The starting design is a 123-residue nanobody set against a rhodanese domain-containing protein from Candidatus Campbellbacteria. Every structure and outcome here is computed, with no experiment behind it.

Target sequence: MSEKIKSISAEEFKEKLGSGEFILVDVRAQSEHDQIKIAESIVVDVTSSDFLENLKKLDKSKKYLIYCASGARSGHTLSIMEEEGFAEAYDLDGGIMNYE

Starting nanobody: QVQLQESGGGLVQAGSSLRLACAATGSISGINSVGWYRQAPGKQRGMVAIIFGDGVTNYADSVKGRFTISRDNAKNTVYLQMNSLKPEDTATYYCHALRIDRSGGVSNKYLYWGQGTQVTVSS

Computed backbone of the complex, before any changes:
């Protein structure tokens, strides 16, 4: 994967999130997001039948931070975003479970 | 190096069941997703079912309620149980796995495909 599309550590994720340059995306279900979340974000549920359509609606020229519970779903999403030509995207290695 | 080997395909009548297996010949620990895709003649390859490393699953609408994906980590194997088969399910079924490896501070994407197994459902 490119230098601008990759999995990053919790430390790097916090740094990038704090920069204000990135759009935060939660790829878990809305119910998971409502219970606990890293921060306010858009929700693009990887298990939704509309997942790929919703992901493709995102502006590919923007910068994204992607996460899920453990990193499995967000890593899958990251691979699709690379194939779709997104300019810059990072997912959270270990997910929200290992964020703090 | 990981290789995927599908098995369990065949010729069956509508309403029958089949169980596909996707056996890996190397470690798939830390896998992001394993899934089944299918391609019928003249059609594009499409997702059938995916199981993510955390156990969450996703299915194509056309197979929901009929197909079940599962994983046996001890055997390094992912299964697709296909019930109530229809002629429209006729296709070559492919196992696909995605792993993102972050060892050494770099992210490497590894994509694996099996060779495919034929499922034919006669009316």
């Amino acid at each position: 994967m490119s230098e601008k599309i990759k999995s990053i550590s919790a430390e790097e994720f916090k740094e990038k999130l704090g920069s204000g340059e990135f759009i935060l995306v939660d790829v878990r279900a809305q119910s998971e997001h409502d219970q606990i979340k890293i921060a306010e974000s858009i929700v693009v549920d990887v298990t939704s039948s509309d997942f790929l359509e919703n992901l493709k609606k995102l502006d590919k020229s923007k910068k994204y931070l992607i996460y899920c519970a453990s990193g499995a779903r967000s890593g899958h999403t990251l691979s699709i975003m690379e194939e779709e030509g997104f300019a810059e995207a990072y997912d959270l290695d270990g997910g929200i479970m290992n964020y703090e | 190096q990981v290789q995927l080997q599908e098995s369990g395909g065949g010729l069956v009548q509508a309403g029958s069941s089949l169980r596909l297996a996707c056996a890996a010949t190397g470690s798939i620990s830390g896998i992001n997703s394993v899934g089944w895709y299918r391609q019928a003649p003249g059609k594009q390859r499409g997702m059938v079912a995916i199981i993510f490393g955390d156990g969450v699953t996703n299915y194509a609408d056309s197979v929901k309620g009929r197909f079940t994906i599962s994983r046996d980590n001890a055997k390094n194997t992912v299964y697709l149980q296909m019930n109530s088969l229809k002629p429209e399910d006729t296709a070559t079924y492919y196992c696909h796995a995605l792993r993102i490896d972050r060892s050494g501070g770099v992210s490497n994407k590894y994509l694996y495909w099996g060779q495919g197994t034929q499922v034919t459902v006669s009316s």

All three binding loops meet a target helix that includes R73, H76, S79 and E82. CDR1 hydrogen-bonds to H76, CDR2 gathers around R73 and the nearby V46 loop, and CDR3 stretches from the helix to the target's N-terminal strand. Each mutant is compared with the reference, the best design so far.

## Mutant 1: F52->Y

Q: What happens to affinity when F52->Y is introduced into CDR2?

A: Predicted affinity falls. F52 nestles against the target's V46, R73 and H76, while the tyrosine mutant has no reliable pose. There may be no room for the added hydroxyl.

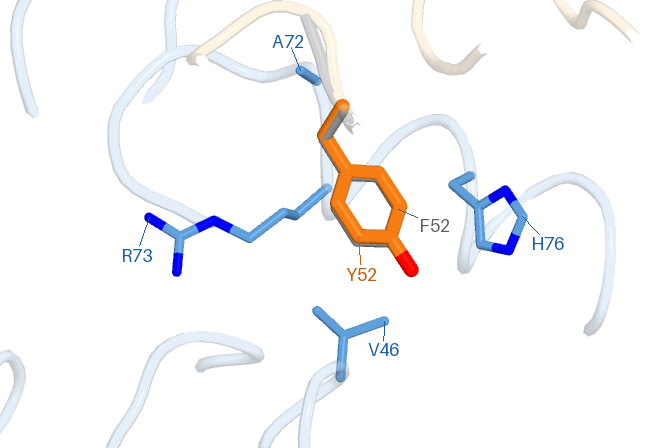
F52->Y beside target V46, A72, R73 and H76, with the old side chain gray, the new one orange and target residues blue. Here and below, any dashes link polar atoms that lie close in one sampled model; a bond that most other predictions lack is treated as absent in the text.

## Mutant 2: S33->Q

Q: Does S33->Q in CDR1 at least match the reference?

A: No, it is predicted to fall far short. Serine hydrogen-bonds to target H76, and with glutamine the nanobody cannot be placed confidently. Glutamine can hydrogen-bond too, but is probably too long here.

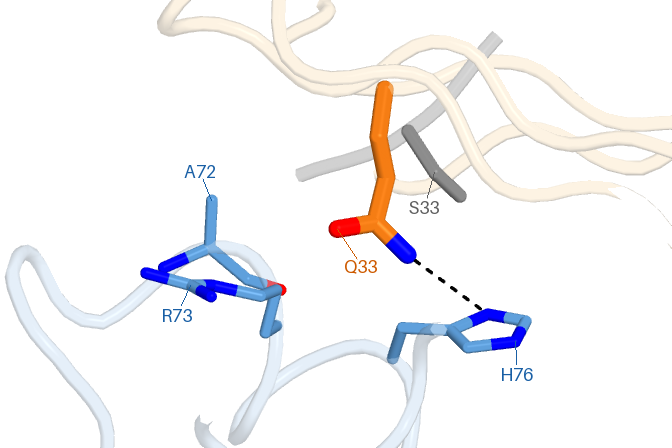
S33->Q beside target A72, R73 and H76.

## Mutant 3: K109->E

Q: How would K109->E in CDR3 change the interaction?

A: It is predicted to weaken it greatly. K109 touches target M1, hydrogen-bonds to S79 and forms a salt bridge with E82. The mutant finds no convincing pose, plausibly because glutamate repels E82.

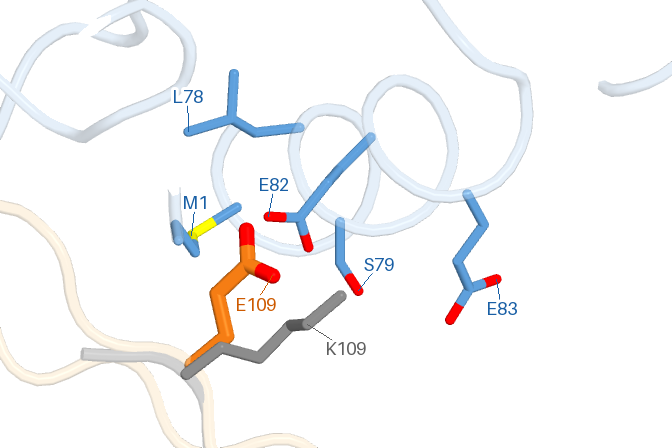
K109->E laid onto the reference pose, near target S79, E82 and E83.

## Mutant 4: I50->Y

Q: What happens to binding with I50->Y in CDR2?

A: Predicted binding drops sharply. I50 only grazes target H76, and tyrosine leaves the pose uncertain. A large ring may crowd the histidine.

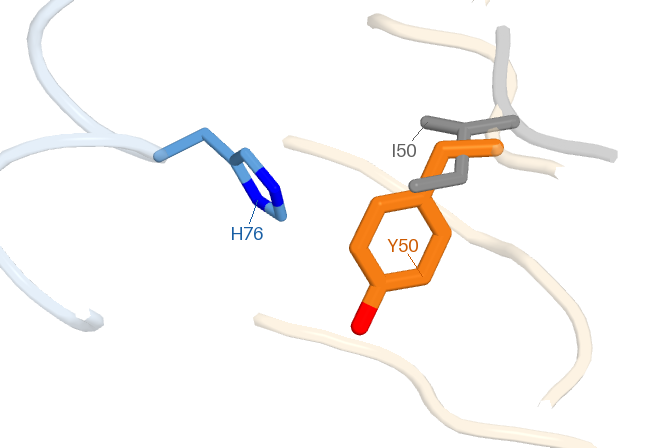
I50->Y beside target H76.

## Mutant 5: L111->N

Q: What is the net effect of L111->N in CDR3?

A: A predicted gain in binding, making this the new reference. Leucine merely brushes target E83, and asparagine makes no lasting contact, though binder V56 now meets target T47. These contacts explain little; a polar residue may simply suit the interface's edge.

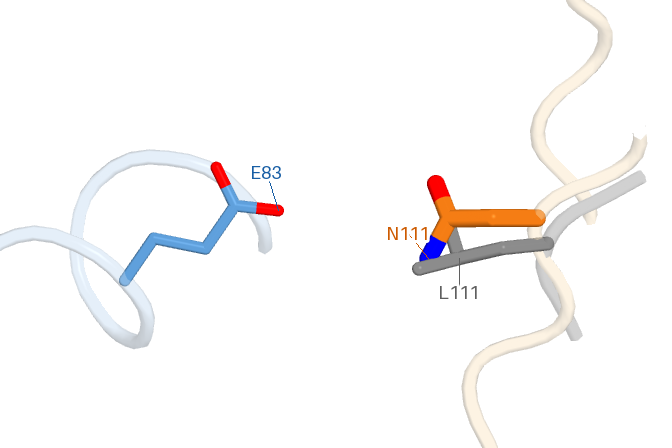
L111->N beside target E83.

## Mutant 6: I100->W

Q: Would I100->W in CDR3 disrupt binding?

A: No, predicted binding improves, and the mutation is kept. Isoleucine touches target M1 and G75. Tryptophan spans from I5, K6 and S7 on the strand to G75 and L78 on the helix, and hydrogen-bonds to the G75 backbone. That broad fit seems to outweigh losses elsewhere, including a salt bridge from binder K109 to target E83.

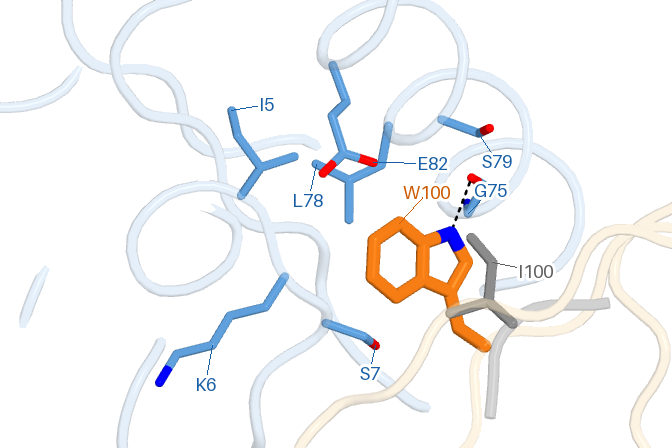
I100->W beside target I5, K6, S7, G75 and L78.

## Mutant 7: K109->R

Q: What does K109->R do to affinity?

A: Predicted affinity falls steeply. Lysine bonds with target S79 and E82, whereas arginine yields no trustworthy pose. Positive charge alone is apparently not enough.

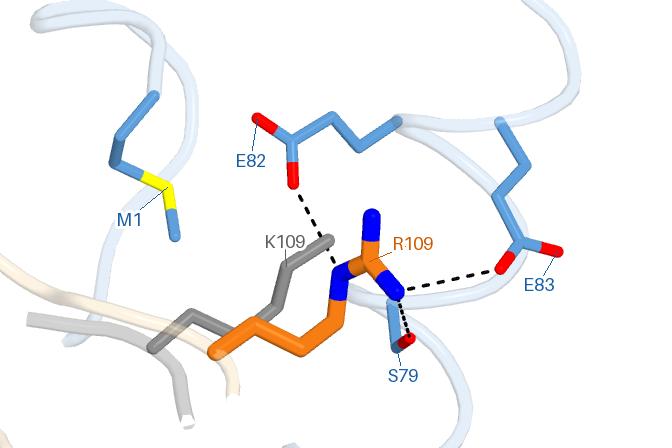
K109->R beside target M1, S79, E82 and E83.

## Mutant 8: N58->K

Q: Does N58->K in CDR2 clear the bar set by the reference?

A: Yes, it is predicted to surpass it by far, and it becomes the reference. Both residues hydrogen-bond to the target's V46 backbone and rest against T47, while binder N32 loses a hydrogen bond to target A72. The contacts do not explain the gain.

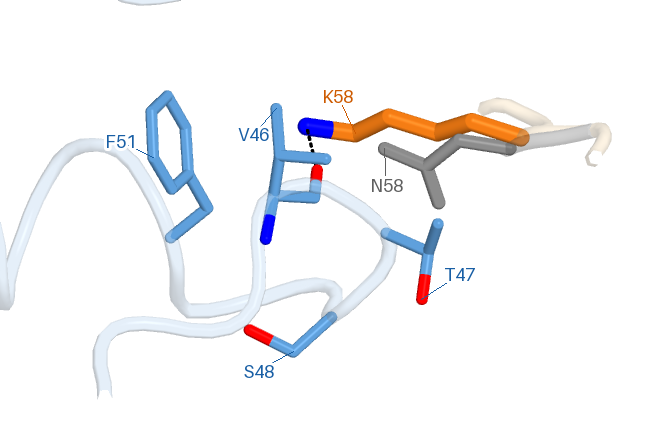
N58->K beside target V46, T47, S48 and F51.

## Mutant 9: L98->Y

Q: How would L98->Y in CDR3 alter the interaction?

A: The modelled interaction becomes much weaker. Tyrosine lies against target H76 and S79 as leucine does, but binder W100 loses its hydrogen bond to target G75, and binder N32 and R102 lose some packing. The larger ring may nudge the loops out of place.

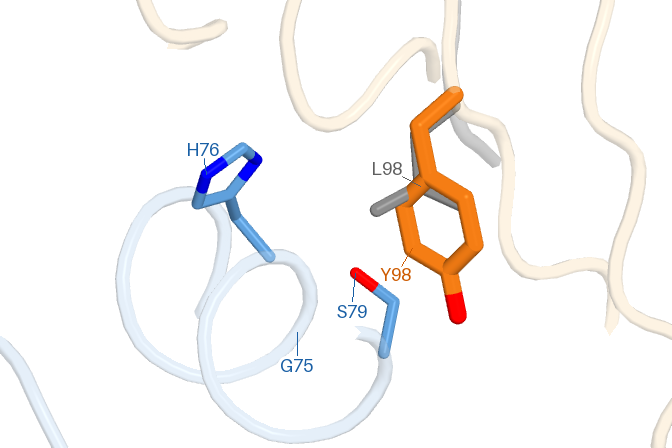
L98->Y beside target G75, H76 and S79.

## Mutant 10: S107->D

Q: What happens to binding with S107->D in CDR3?

A: It is expected to go down. Serine sits against target K6 and hydrogen-bonds to the S7 backbone. Aspartate gives up both and only skims M1, probably loosening the hold on the strand.

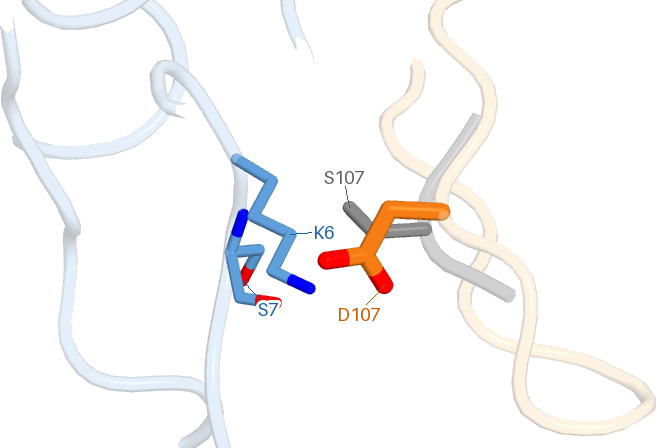
S107->D beside target K6 and S7.

## Mutant 11: K58->I

Q: What is the net effect of K58->I?

A: A loss in predicted binding. Isoleucine still touches target T47, but its side chain cannot hydrogen-bond to the V46 backbone, a likely cause. Binder S33 also loses packing against target H76, and a new salt bridge from binder R102 to target E12 does not compensate.

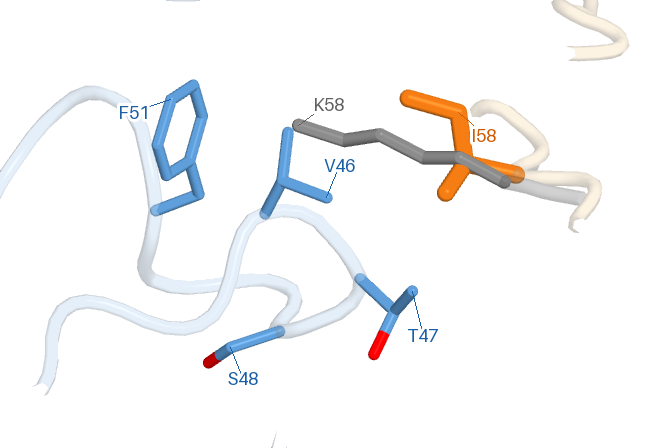
K58->I beside target V46, T47, S48 and F51.

## Mutant 12: S33->F

Q: Would S33->F disrupt binding?

A: Yes, predicted binding suffers badly. Phenylalanine touches target H76 but lacks serine's hydrogen bond. Binder L98 also loses H76, and binder K109 its hydrogen bond to target S79. As with glutamine, size looks like the problem.

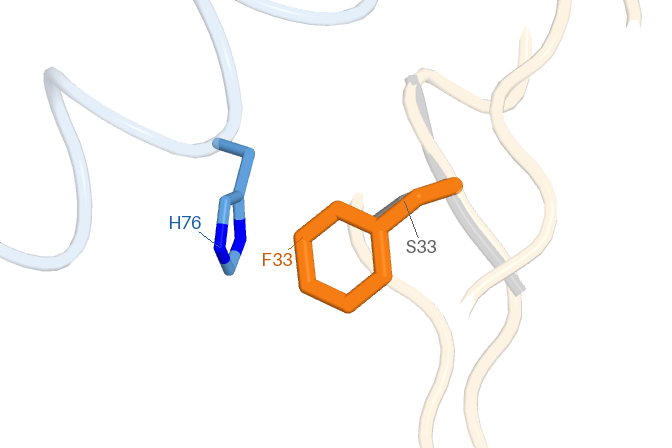
S33->F beside target H76.

## Mutant 13: L98->V

Q: What happens to affinity when L98->V is introduced?

A: Computed affinity falls. The shorter valine keeps target S79 but no longer reaches H76, which binder I50 now contacts. Taken with the tyrosine result, this suggests leucine's size fits the space.

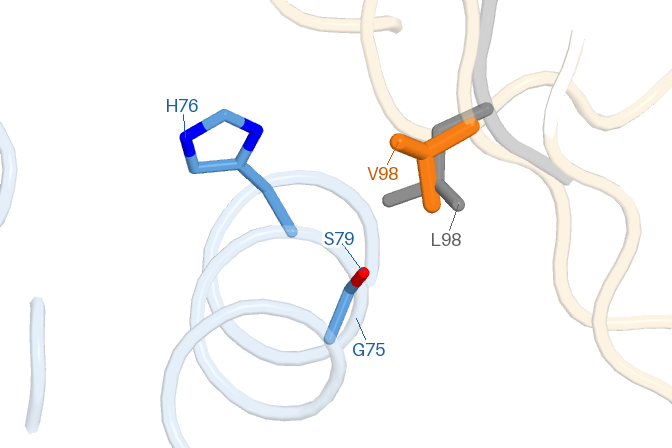
L98->V beside target G75, H76 and S79.

## Mutant 14: K109->Y

Q: Is K109->Y at least as good as the reference?

A: No, its predicted binding is far weaker. Tyrosine lies against target M1, S79 and E82, but loses the hydrogen bond to S79 and trades the E82 salt bridge for a hydrogen bond. Extra packing seems a poor substitute for the charge pair.

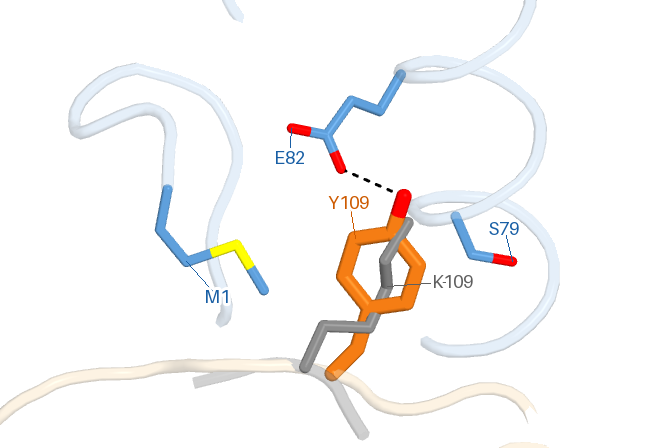
K109->Y beside target M1, S79 and E82.

## Mutant 15: D54->S

Q: How would D54->S in CDR2 change the interaction?

A: It is predicted to weaken it severely. D54 touches target A72 and forms a salt bridge with R73. With neutral serine no dependable pose emerges, suggesting that this bridge anchors the loop.

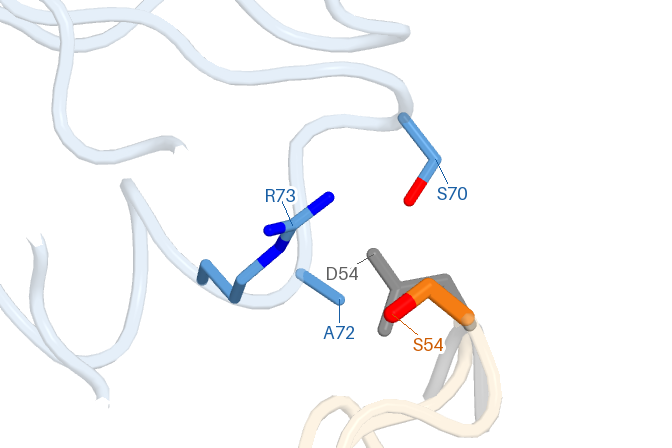
D54->S laid onto the reference pose, near target S70, A72 and R73.

## Mutant 16: K109->T

Q: What happens to binding in the K109->T mutant?

A: Predicted binding goes down a long way. Threonine still touches target S79, but loses the hydrogen bond to it and the salt bridge with E82, presumably because it is short and uncharged. Binder W100 gains contacts, while CDR1 loses some of its packing.

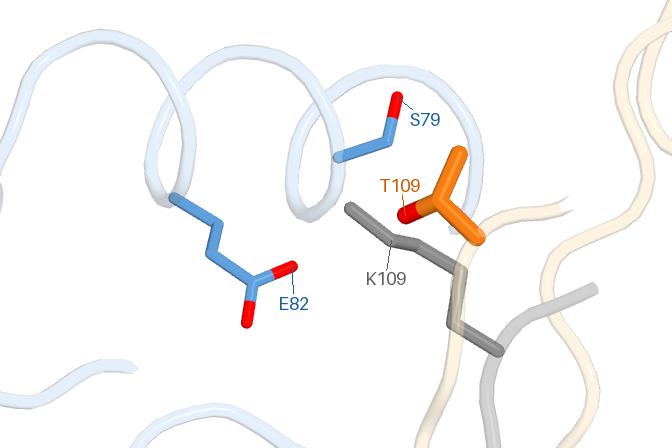
K109->T beside target S79 and E82.

## Mutant 17: K109->R

Q: What is the net effect of K109->R now that the reference carries K58?

A: A loss in predicted binding. This time arginine settles into place, keeps lysine's contacts with target S79 and E82, and adds a hydrogen bond to the S79 backbone. The contacts leave the loss unexplained.

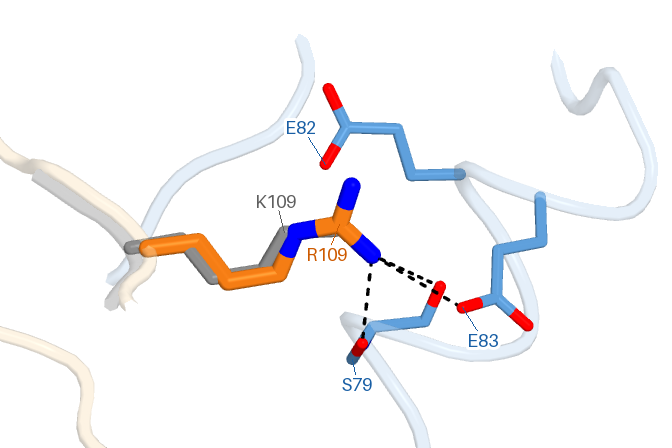
K109->R beside target S79, E82 and E83.

## What this target wants

The best design carries N58->K + I100->W + L111->N. It is predicted to bind far better than the start, with a confidently modelled interface.

Final nanobody: QVQLQESGGGLVQAGSSLRLACAATGSISGINSVGWYRQAPGKQRGMVAIIFGDGVTKYADSVKGRFTISRDNAKNTVYLQMNSLKPEDTATYYCHALRWDRSGGVSNKYNYWGQGTQVTVSS

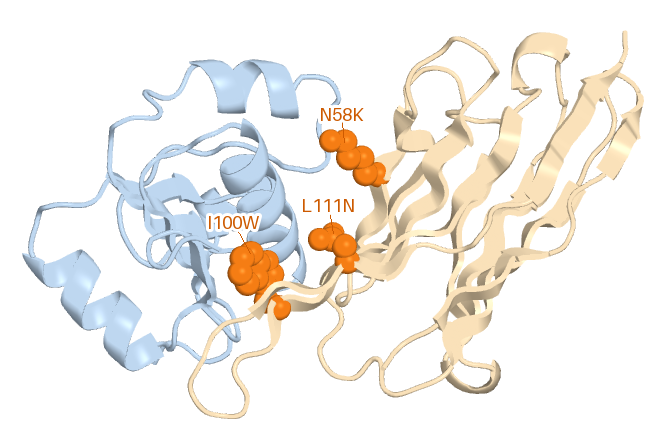
The final complex, with the target pale blue, the binder pale orange and the side chains from N58->K + I100->W + L111->N as orange spheres.

The predictions favor complementary charges at both ends of the target helix: binder D54 for target R73, and binder K109 for target E82. Between them, target H76 is best served by the binder's small, polar S33, aromatic F52 and medium-sized L98.

On one flank, the predictions prefer lysine at binder position 58, hydrogen-bonding to the target's V46 backbone. On the other, they favor tryptophan at 100 to bridge helix and strand, and serine at 107 to bond with the strand's backbone. Asparagine beats leucine at the peripheral position 111. Binder N32, V56 and R102 also make contacts, but no mutant tests them.

The changes to avoid, by these predictions, are added bulk around target H76 (binder positions 33, 50, 52 and 98), a shorter side chain at 98, aspartate at 107, and losing the charge at 54 or the hydrogen bond at 58. At 109, every replacement tried does worse than lysine, even arginine.